Redesigning an antibody Fv against a YraN family protein

The target, a YraN family protein from a Bacteroidota bacterium: MGPYGEALAAAYLRTQGYRLLFQNWRSGPHEIDLIAWHQGELAFIEVRTVSAHAPSPPETSIGPSKQAALHRAIQHFLQENPAYSALPARIDIVAIRLTHPPEVVLLPDAFR

The starting Fv: VH: QVQLQQSGADLVRPGASVKLSCTASGFKSTFDFMHWVKQRPEQGLEWIGRILPANGDTKYAPKFQDKATLTADTSSNTAYLQLSSLTSEDTAVYYCGRVLSKKSWGQGTTLTVSS VL: DIVMTQSQKLMSTSVGDRVSITCKASQIVGDFVAWYQQKPGQSPKPLIYLADDRSTGVPDRFTGSGSGTDFTLTINNVQSDDLADYFCLQMKTDPLTFGAGTKLELK

Modelled complex:
């Protein structure tokens, strides 16, 4: 995952009415690409990019081990940032194919 | 939608303990906290604490540190508030709430502590 | 603990009016303020998150504003269904703390 893909996702999400709160949040082994407020919910955002010529679409489902890792990262984030523990929350995916112009797909509430 | 169902009203004597329950109807994320709030007419709303049911982690308001114990049973999707050494000051309505619910709070449980 | 002060305990209004309910934090809480509505016999319901974002399904005549320490809930074109208690909550720092509430009633 490159900084370009995450910057592109952040810019796209701002056009979609997201209020970005954290970018590239990290604590120990835990990482969350983007954290935002949107339409009454706290969105934890996973950014996925593929090259322009990749054979599979970037919007494919995230596998169980990546989902579990993201859930652990969210738990750790909430433990470190108690302000957010009372907010309704979801997980979104921003999927990007690095064509020109980039193809961006937003999958809100992608999994729980 | 997740719905939160709280245990019914309870009448208890001073010095006793009570365990109030809050059951969620549905599966939710392992990062979804359950919060507890006390309401008395003259004292307003007071946050008791929160629990993360997935791992049992708790945080309490200092005022409730020695009064309240939060637990959860993930197999039944139920969170519990245990109140110890009850006094008349514990007479209140107690609410539970989850972060991911559009209806953020349960219906409330009225506890009456009567000598 | 952060004290949330709602200086207006009771506000009398008429249908169609604009009402502003204030809440002041004893310390900077940034945007981490929520507003709740409570009707008699009911649990509190969320109205506003992060100082100015309406929860889904809340009419747009409810608006939140402010940042830092001073926060306002404004109700435009008050309806009879809006007669309730209104509470602010700070969620910046544990313990979470509520304002004492403002009751909105008809004249």
């Amino acid at each position: 995952m490159g900084p370009y893909g995450e910057a592109l996702a952040a810019a796209y999400l701002r056009t979609q009415g997201y209020r970005l709160l954290f970018q590239n949040w990290r604590s120990g082994p835990h990482e969350i690409d983007l954290i935002a407020w949107h339409q009454g919910e706290l969105a934890f955002i996973e950014v996925r990019t593929v090259s322009a010529h990749a054979p599979s679409p970037p919007e494919t489902s995230i596998g169980p081990s990546k989902q579990a890792a993201l859930h652990r990262a969210i738990q750790h984030f909430l433990q470190e940032n108690p302000a957010y523990s009372a907010l309704p929350a979801r997980i979104d995916i921003v999927a990007i194919r690095l064509t020109h112009p980039p193809e961006v797909v937003l999958l809100p509430d992608a999994f729980r | 939608q997740v719905q939160l169902q709280q245990s019914g009203a309870d009448l208890v004597r001073p010095g006793a303990s009570v365990k109030l329950s809050c059951t969620a109807s549905g599966f939710k994320s392992t990062f979804d906290f359950m919060h507890w709030v006390k309401q008395r007419p003259e004292q307003g709303l007071e946050w008791i604490g929160r629990i993360l049911p997935a791992n049992g982690d708790t945080k309490y308001a200092p005022k409730f540190q020695d009064k309240a114990t939060l637990t959860a049973d993930t197999s039944s999707n139920t969170a519990y508030l245990q109140l110890s050494s009850l006094t008349s000051e514990d007479t209140a309505v107690y609410y539970c709430g989850r972060v991911l619910s559009k209806k953020s709070w349960g219906q409330g449980t009225t506890l009456t502590v009567s000598s | 603990d952060i004290v949330m002060t709602q200086s207006q305990k009771l506000m009398s209004t008429s249908v169609g009016d604009r009402v502003s309910i204030t809440c002041k934090a004893s310390q900077i809480v940034g945007d981490f303020v929520a507003w709740y509505q409570q009707k008699p016999g009911q649990s509190p319901k969320p109205l506003i998150y992060l100082a100015d974002d309406r929860s889904t399904g809340v009419p747009d005549r409810f608006t939140g504003s402010g940042s830092g320490t001073d926060f306002t809930l404004t109700i435009n074109n008050v309806q009879s269904d809006d007669l309730a208690d209104y509470f602010c909550l700070q969620m910046k720092t544990d313990p979470l703390t509520f304002g004492a509430g403002t009751k909105l009633e008809l004249k």

The site combined a helical face (His71, Ile74, Gln75, Leu78, Gln79), a loop (Pro82 to Pro88) and the following strand (Ala89 to Ile91), with Trp37 and Arg112 at its margins. Antibody residues are marked VH or VL and numbered sequentially along each chain; unmarked residues are the target's. All structures and binding changes here were computed, not measured. Each trial was compared with the incumbent, the best design up to that point.

Trial 1. Swapping VH Asp57 to Tyr in CDR-H2 was predicted to boost binding. The aspartate had hydrogen-bonded to Gln79, whereas the tyrosine lay against it. A broad ring may have offered more than an exposed hydrogen bond competing with water. The swap was kept.

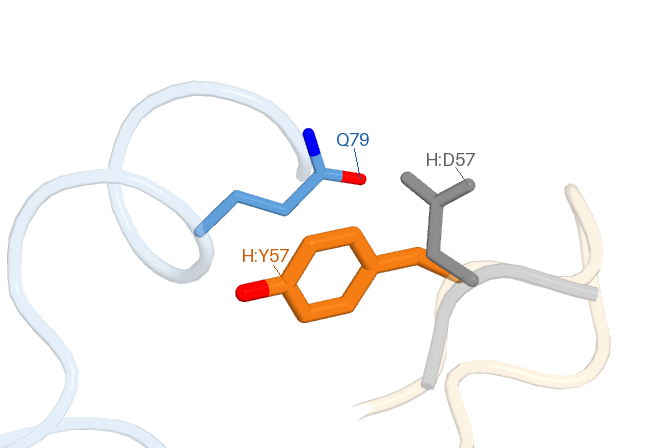
VH Asp57 to Tyr beside Gln79, with the old side chain gray, the new one orange and target residues blue. These views use one predicted model apiece and draw its polar contacts as dashes; the text counts only contacts that most of the models share.

Trial 2. VL Met91 to Ile, in CDR-L3, was predicted to be advantageous. Both side chains rested against Ala86 and Leu87, so the contacts did not explain the gain, though the stiffer isoleucine may have lost less freedom on binding. It joined the incumbent.

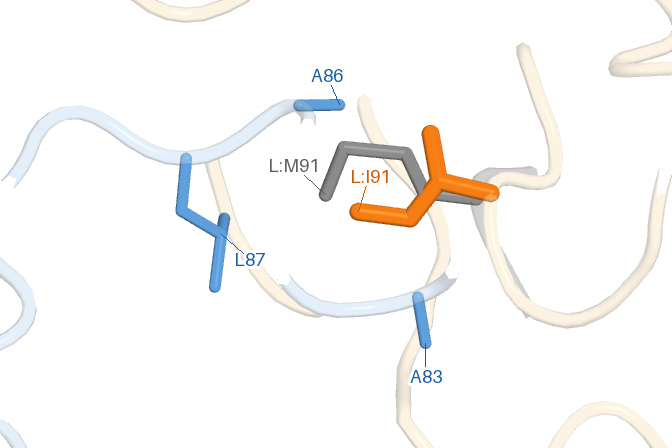
VL Met91 to Ile, shown with Ala83, Ala86 and Leu87.

Trial 3. Four CDR-H1 swaps came together: VH Lys28 to Asn, Thr30 to Ser, Phe31 to Ile and Phe33 to Tyr. The variant was predicted to bind better. VH Asn28 met Arg112, where the lysine had made no lasting contact and risked charge repulsion. VH Ser30 gave up side-chain hydrogen bonds to His71 and Gln75 but kept the backbone bond to Gln75. VH Ile31 retained Ile74, Ala89 and Ile91, trading His71 and Leu78 for Arg90, while VH Tyr33 still covered Leu78 and Ser85. All four were carried forward, with no way to divide the credit.

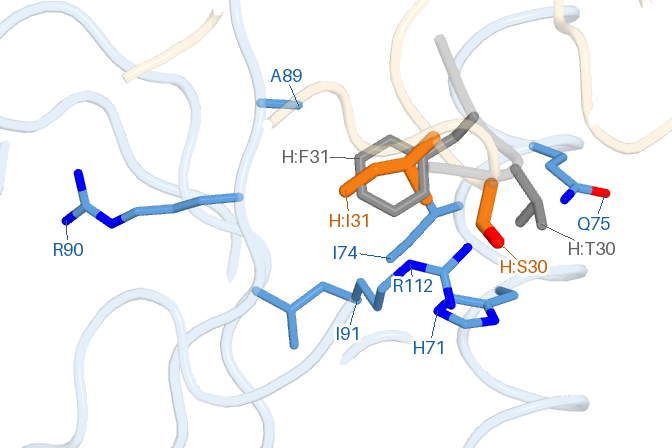
VH Phe31 to Ile and Thr30 to Ser, near His71, Ile74, Gln75 and Ala89 to Ile91.

Trial 4. VH Arg50 to Glu, in CDR-H2, was predicted to diminish binding. The glutamate preserved a hydrogen bond to Ser85 but not the arginine's close fit against it. That loss, or the reversed charge, may have been responsible. Arginine stayed.

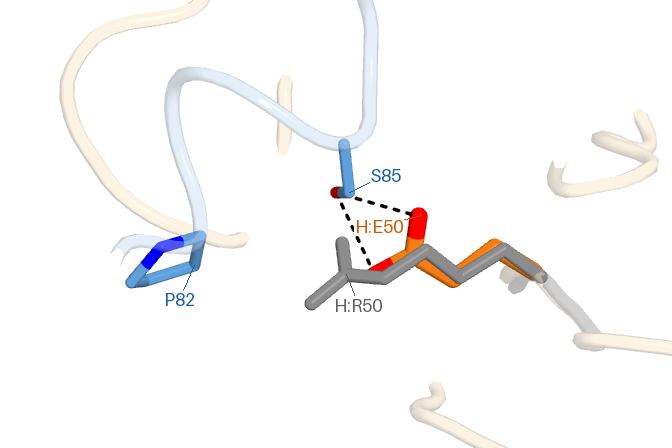
VH Arg50 to Glu, with Pro82 and Ser85.

Trial 5. With VH Asp32 to Asn in CDR-H1, the Fv was predicted to bind better. The asparagine kept the hydrogen bond to the Ala89 backbone and also nestled against that residue. Elsewhere, VH Asn28 gained hydrogen bonds to His71 and the Phe111 backbone, and VH Leu100 formed a main-chain bond with Ala86. A neutral amide is probably cheaper than a carboxylate to bury here. This became the incumbent.

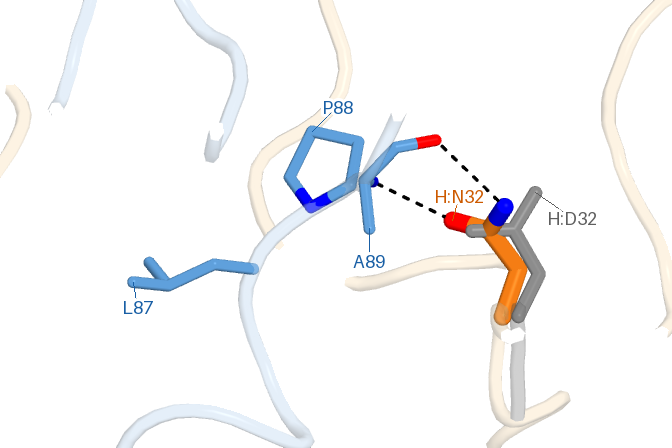
VH Asp32 to Asn, alongside Leu87, Pro88 and Ala89.

Trial 6. VH Leu52 to Phe, VH Arg98 to Phe, VH Leu100 to Gln and VL Phe32 to Arg were together predicted to be severely damaging. VH Phe52 reached Leu78 as well as Gln75, but in CDR-H3, position 98 let go of Pro88 and position 100 lost its main-chain bond with Ala86. VL Arg32 only grazed Ala83, where the phenylalanine had leaned on Ala83 and Tyr84. A looser hold on the target loop was a plausible cause, and the set was discarded.

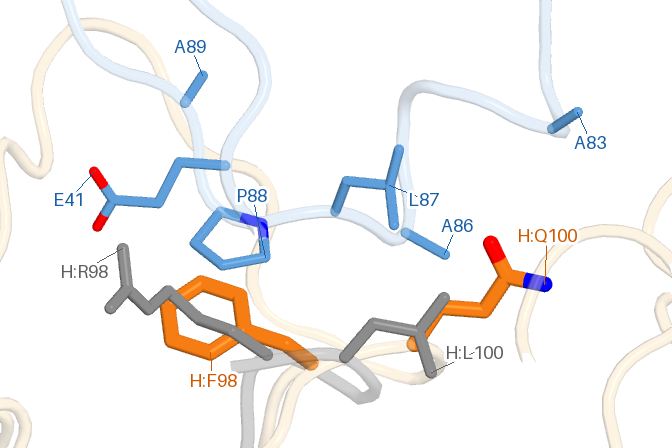
VH Leu100 to Gln and Arg98 to Phe, with Ala86, Leu87, Pro88 and Ala89.

Trial 7. VL Leu96 to Met, in CDR-L3, was predicted to leave binding about the same. Either hydrophobic side chain merely brushed Ala86, so little seemed at stake. The incumbent stood.

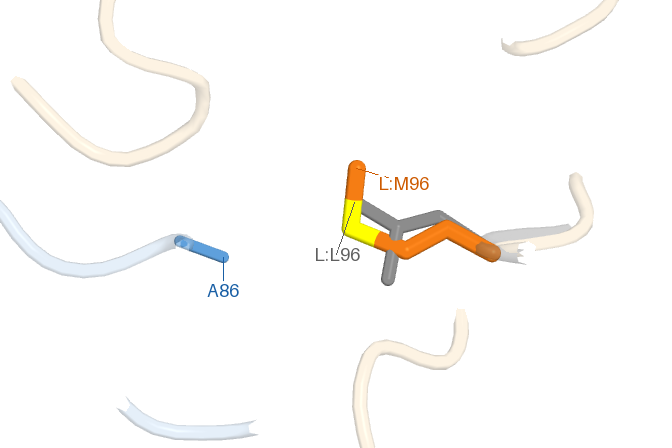
VL Leu96 to Met, near Ala86.

Trial 8. The CDR-L2 swap VL Ser55 to Ala was predicted to be tolerated, without benefit. Neither residue held a contact with the target, although VH Asn28 now also touched Phe111. The swap was not adopted here.

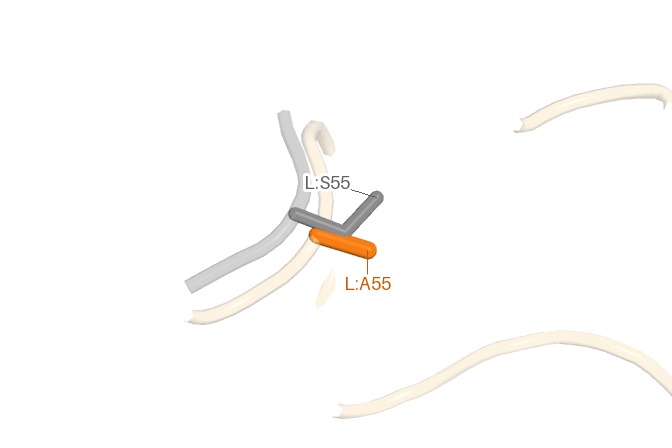
VL Ser55 to Ala, with no target residue close enough to draw.

Trial 9. For VL Asp53 to Ile, also in CDR-L2, binding was predicted to be essentially unchanged. A hydrogen bond to Trp37 gave way to nonpolar contact with it. Tryptophan offers both an NH and a greasy ring, so the exchange may have been even. Aspartate remained.

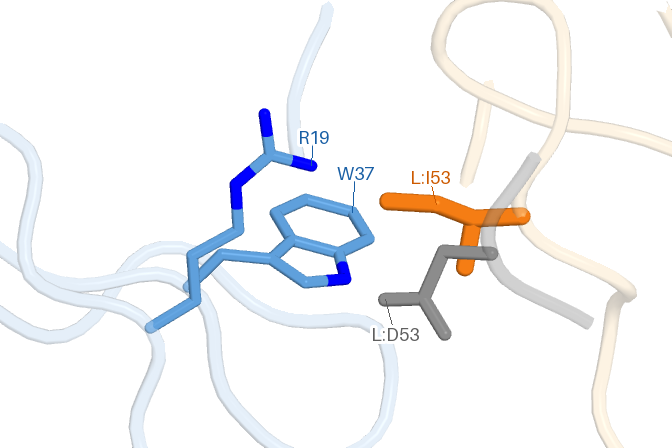
VL Asp53 to Ile, with Arg19 and Trp37.

Trial 10. VH Arg50 to Ile was predicted to diminish binding sharply. The shorter, beta-branched residue lost touch with Ser85, and VH Asn28 lost its hydrogen bonds to His71 and Phe111, suggesting a disturbance beyond the swapped position. It was rejected.

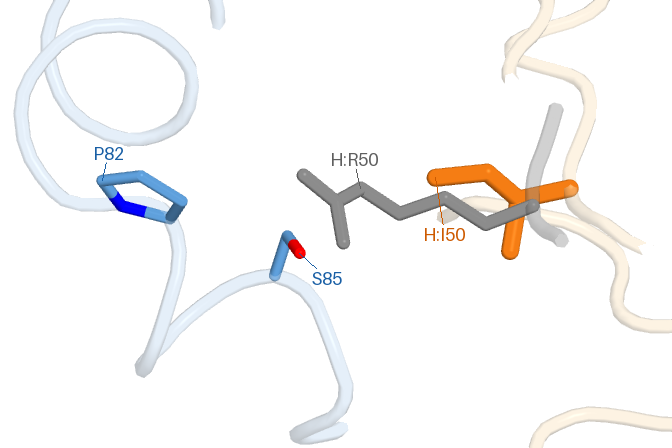
VH Arg50 to Ile, with Pro82 and Ser85.

Trial 11. VL Asp94 to Gly, in CDR-L3, was predicted to make little difference. Only a glancing contact with Pro82 disappeared, while VH Asn28 picked up Phe111. The aspartate apparently contributed little, but it was left in place.

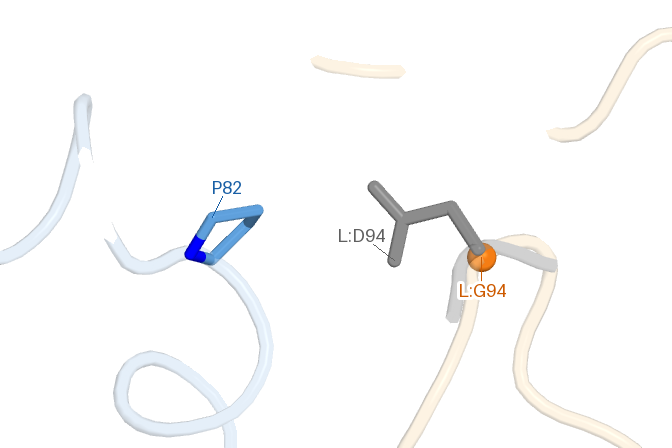
VL Asp94 to Gly, near Pro82.

Trial 12. Combining VH Ser29 to Phe, VH Ala54 to Gly, VH Ser101 to Gly and VL Ser55 to Ala was predicted to boost binding. VH position 29 and VL position 55 stayed clear of the target, VH position 54 still skimmed Gln75, and VH position 101 eased away from Pro88. The gains lay elsewhere: VH Ile31 reached His71, VH Tyr33 hydrogen-bonded to the Leu78 backbone, and VH His35 shifted from Ala86 toward Ser85. VH Leu100 meanwhile released Ala86 and Leu87. The loops may have resettled, probably through the VH swaps, since the VL swap alone had been neutral. All four were kept.

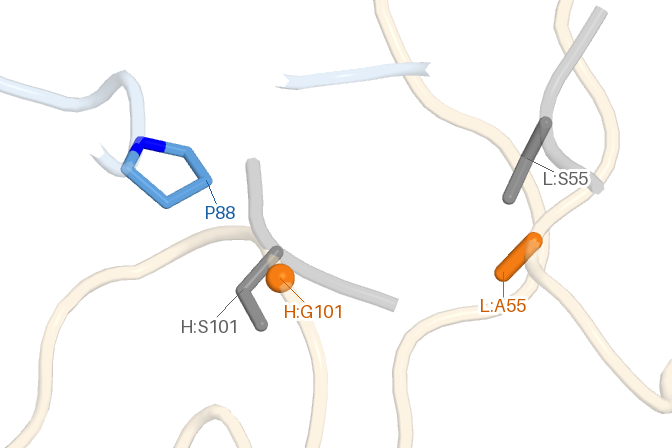
VH Ser101 to Gly and VL Ser55 to Ala, with Pro88.

Trial 13. VH Arg50 to Leu was predicted to be tolerated, with no gain. Leucine gave up the hydrogen bond to Ser85 and scarcely reached it, so neither that bond nor the positive charge appeared essential in this incumbent. The contacts did not explain why leucine fared better than glutamate or isoleucine; shape or the intervening swaps may have mattered. Arginine was retained.

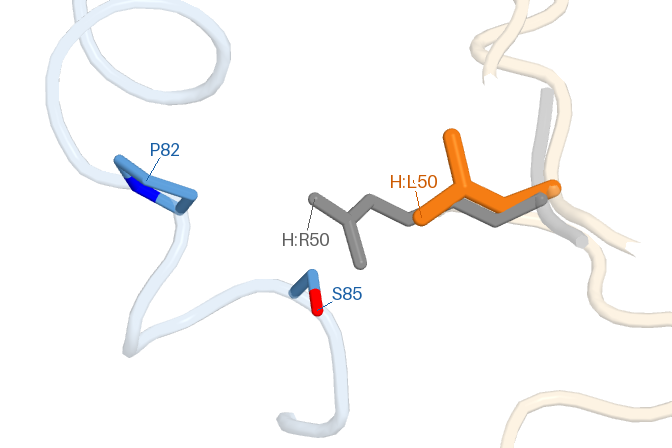
VH Arg50 to Leu, with Pro82 and Ser85.

Trial 14. A variant with VH Ser30 to Tyr, Asn32 to Val, His35 to Ser and Gly54 to Tyr was predicted to bind far worse. The tyrosines added contact with His71 and Gln75, but VH Val32 could not hydrogen-bond to the Ala89 backbone, and VH Ser35 fell short of Ser85. VH Tyr33 and Leu52 also lost their bond and contact, respectively, with Leu78. Added bulk seemingly could not replace bonds to the target backbone, though no swap was isolated. None was kept.

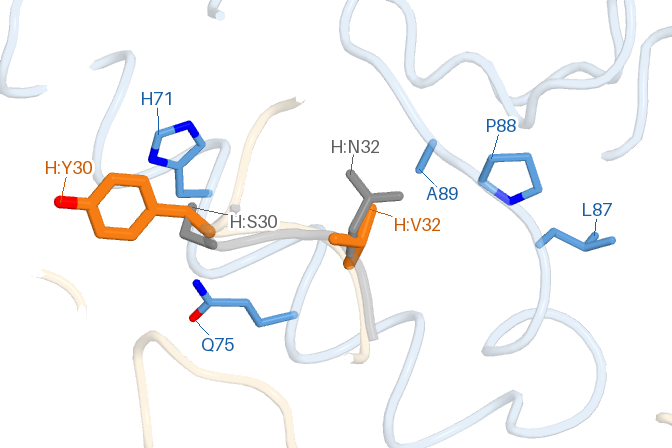
VH Ser30 to Tyr and Asn32 to Val, with His71, Gln75 and Ala89.

Trial 15. VH Gly26 to Arg, in CDR-H1, was predicted to have no appreciable effect. Both residues lay at the fringe of Arg112, perhaps too loosely for like charges to matter. VH Leu100 regained its hold on Ala86 without a net benefit, and the incumbent stayed.

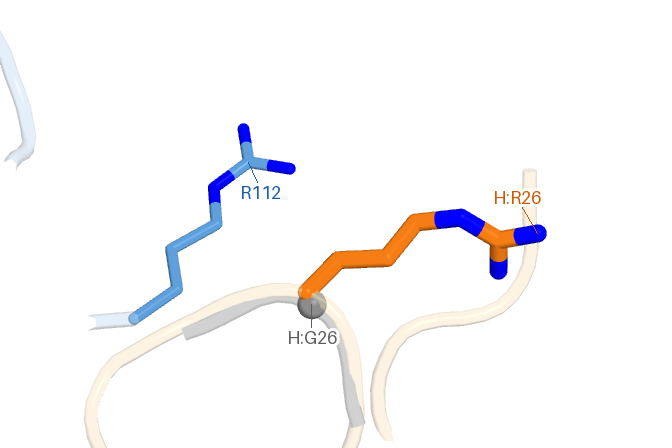
VH Gly26 to Arg, near Arg112.

The best design came from trial 12 and carried the swaps of trials 1, 2, 3, 5 and 12. Its interface was confidently modelled, and it was predicted to bind far better than the starting Fv.

Its sequence: VH: QVQLQQSGADLVRPGASVKLSCTASGFNFSINYMHWVKQRPEQGLEWIGRILPGNGYTKYAPKFQDKATLTADTSSNTAYLQLSSLTSEDTAVYYCGRVLGKKSWGQGTTLTVSS VL: DIVMTQSQKLMSTSVGDRVSITCKASQIVGDFVAWYQQKPGQSPKPLIYLADDRATGVPDRFTGSGSGTDFTLTINNVQSDDLADYFCLQIKTDPLTFGAGTKLELK

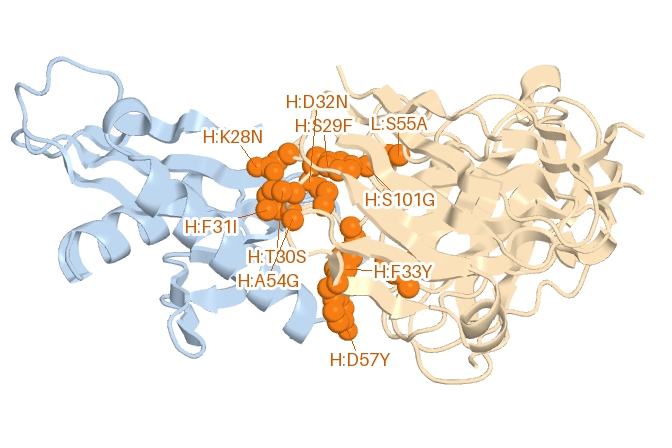
The final complex, with the target pale blue, the Fv pale orange and side chains that differ from the start as orange spheres.

Against this target, the predictions favored an interface carried mainly by VH. CDR-H1 supplied hydrophobic VH Ile31 against Ile74, Ala89 and Ile91, and neutral VH Asn28 beside Arg112. VH Asn32, Tyr33 and His35 hydrogen-bonded to the backbone of Ala89, Leu78 and Ser85, respectively. Single swaps supported an amide over an acid at VH 32, an aromatic ring at VH 57 against Gln79, and isoleucine at VL 91 against Ala86. VH 50 accepted arginine or leucine, while the peripheral VH 26 and VL 53, 55, 94 and 96 tolerated the swaps tried. The predictions argued against glutamate or isoleucine at VH 50, and against combinations that gave up backbone hydrogen bonds while loosening the hold on the Ala83 to Ala89 stretch, even when they added aromatic contact with the helix.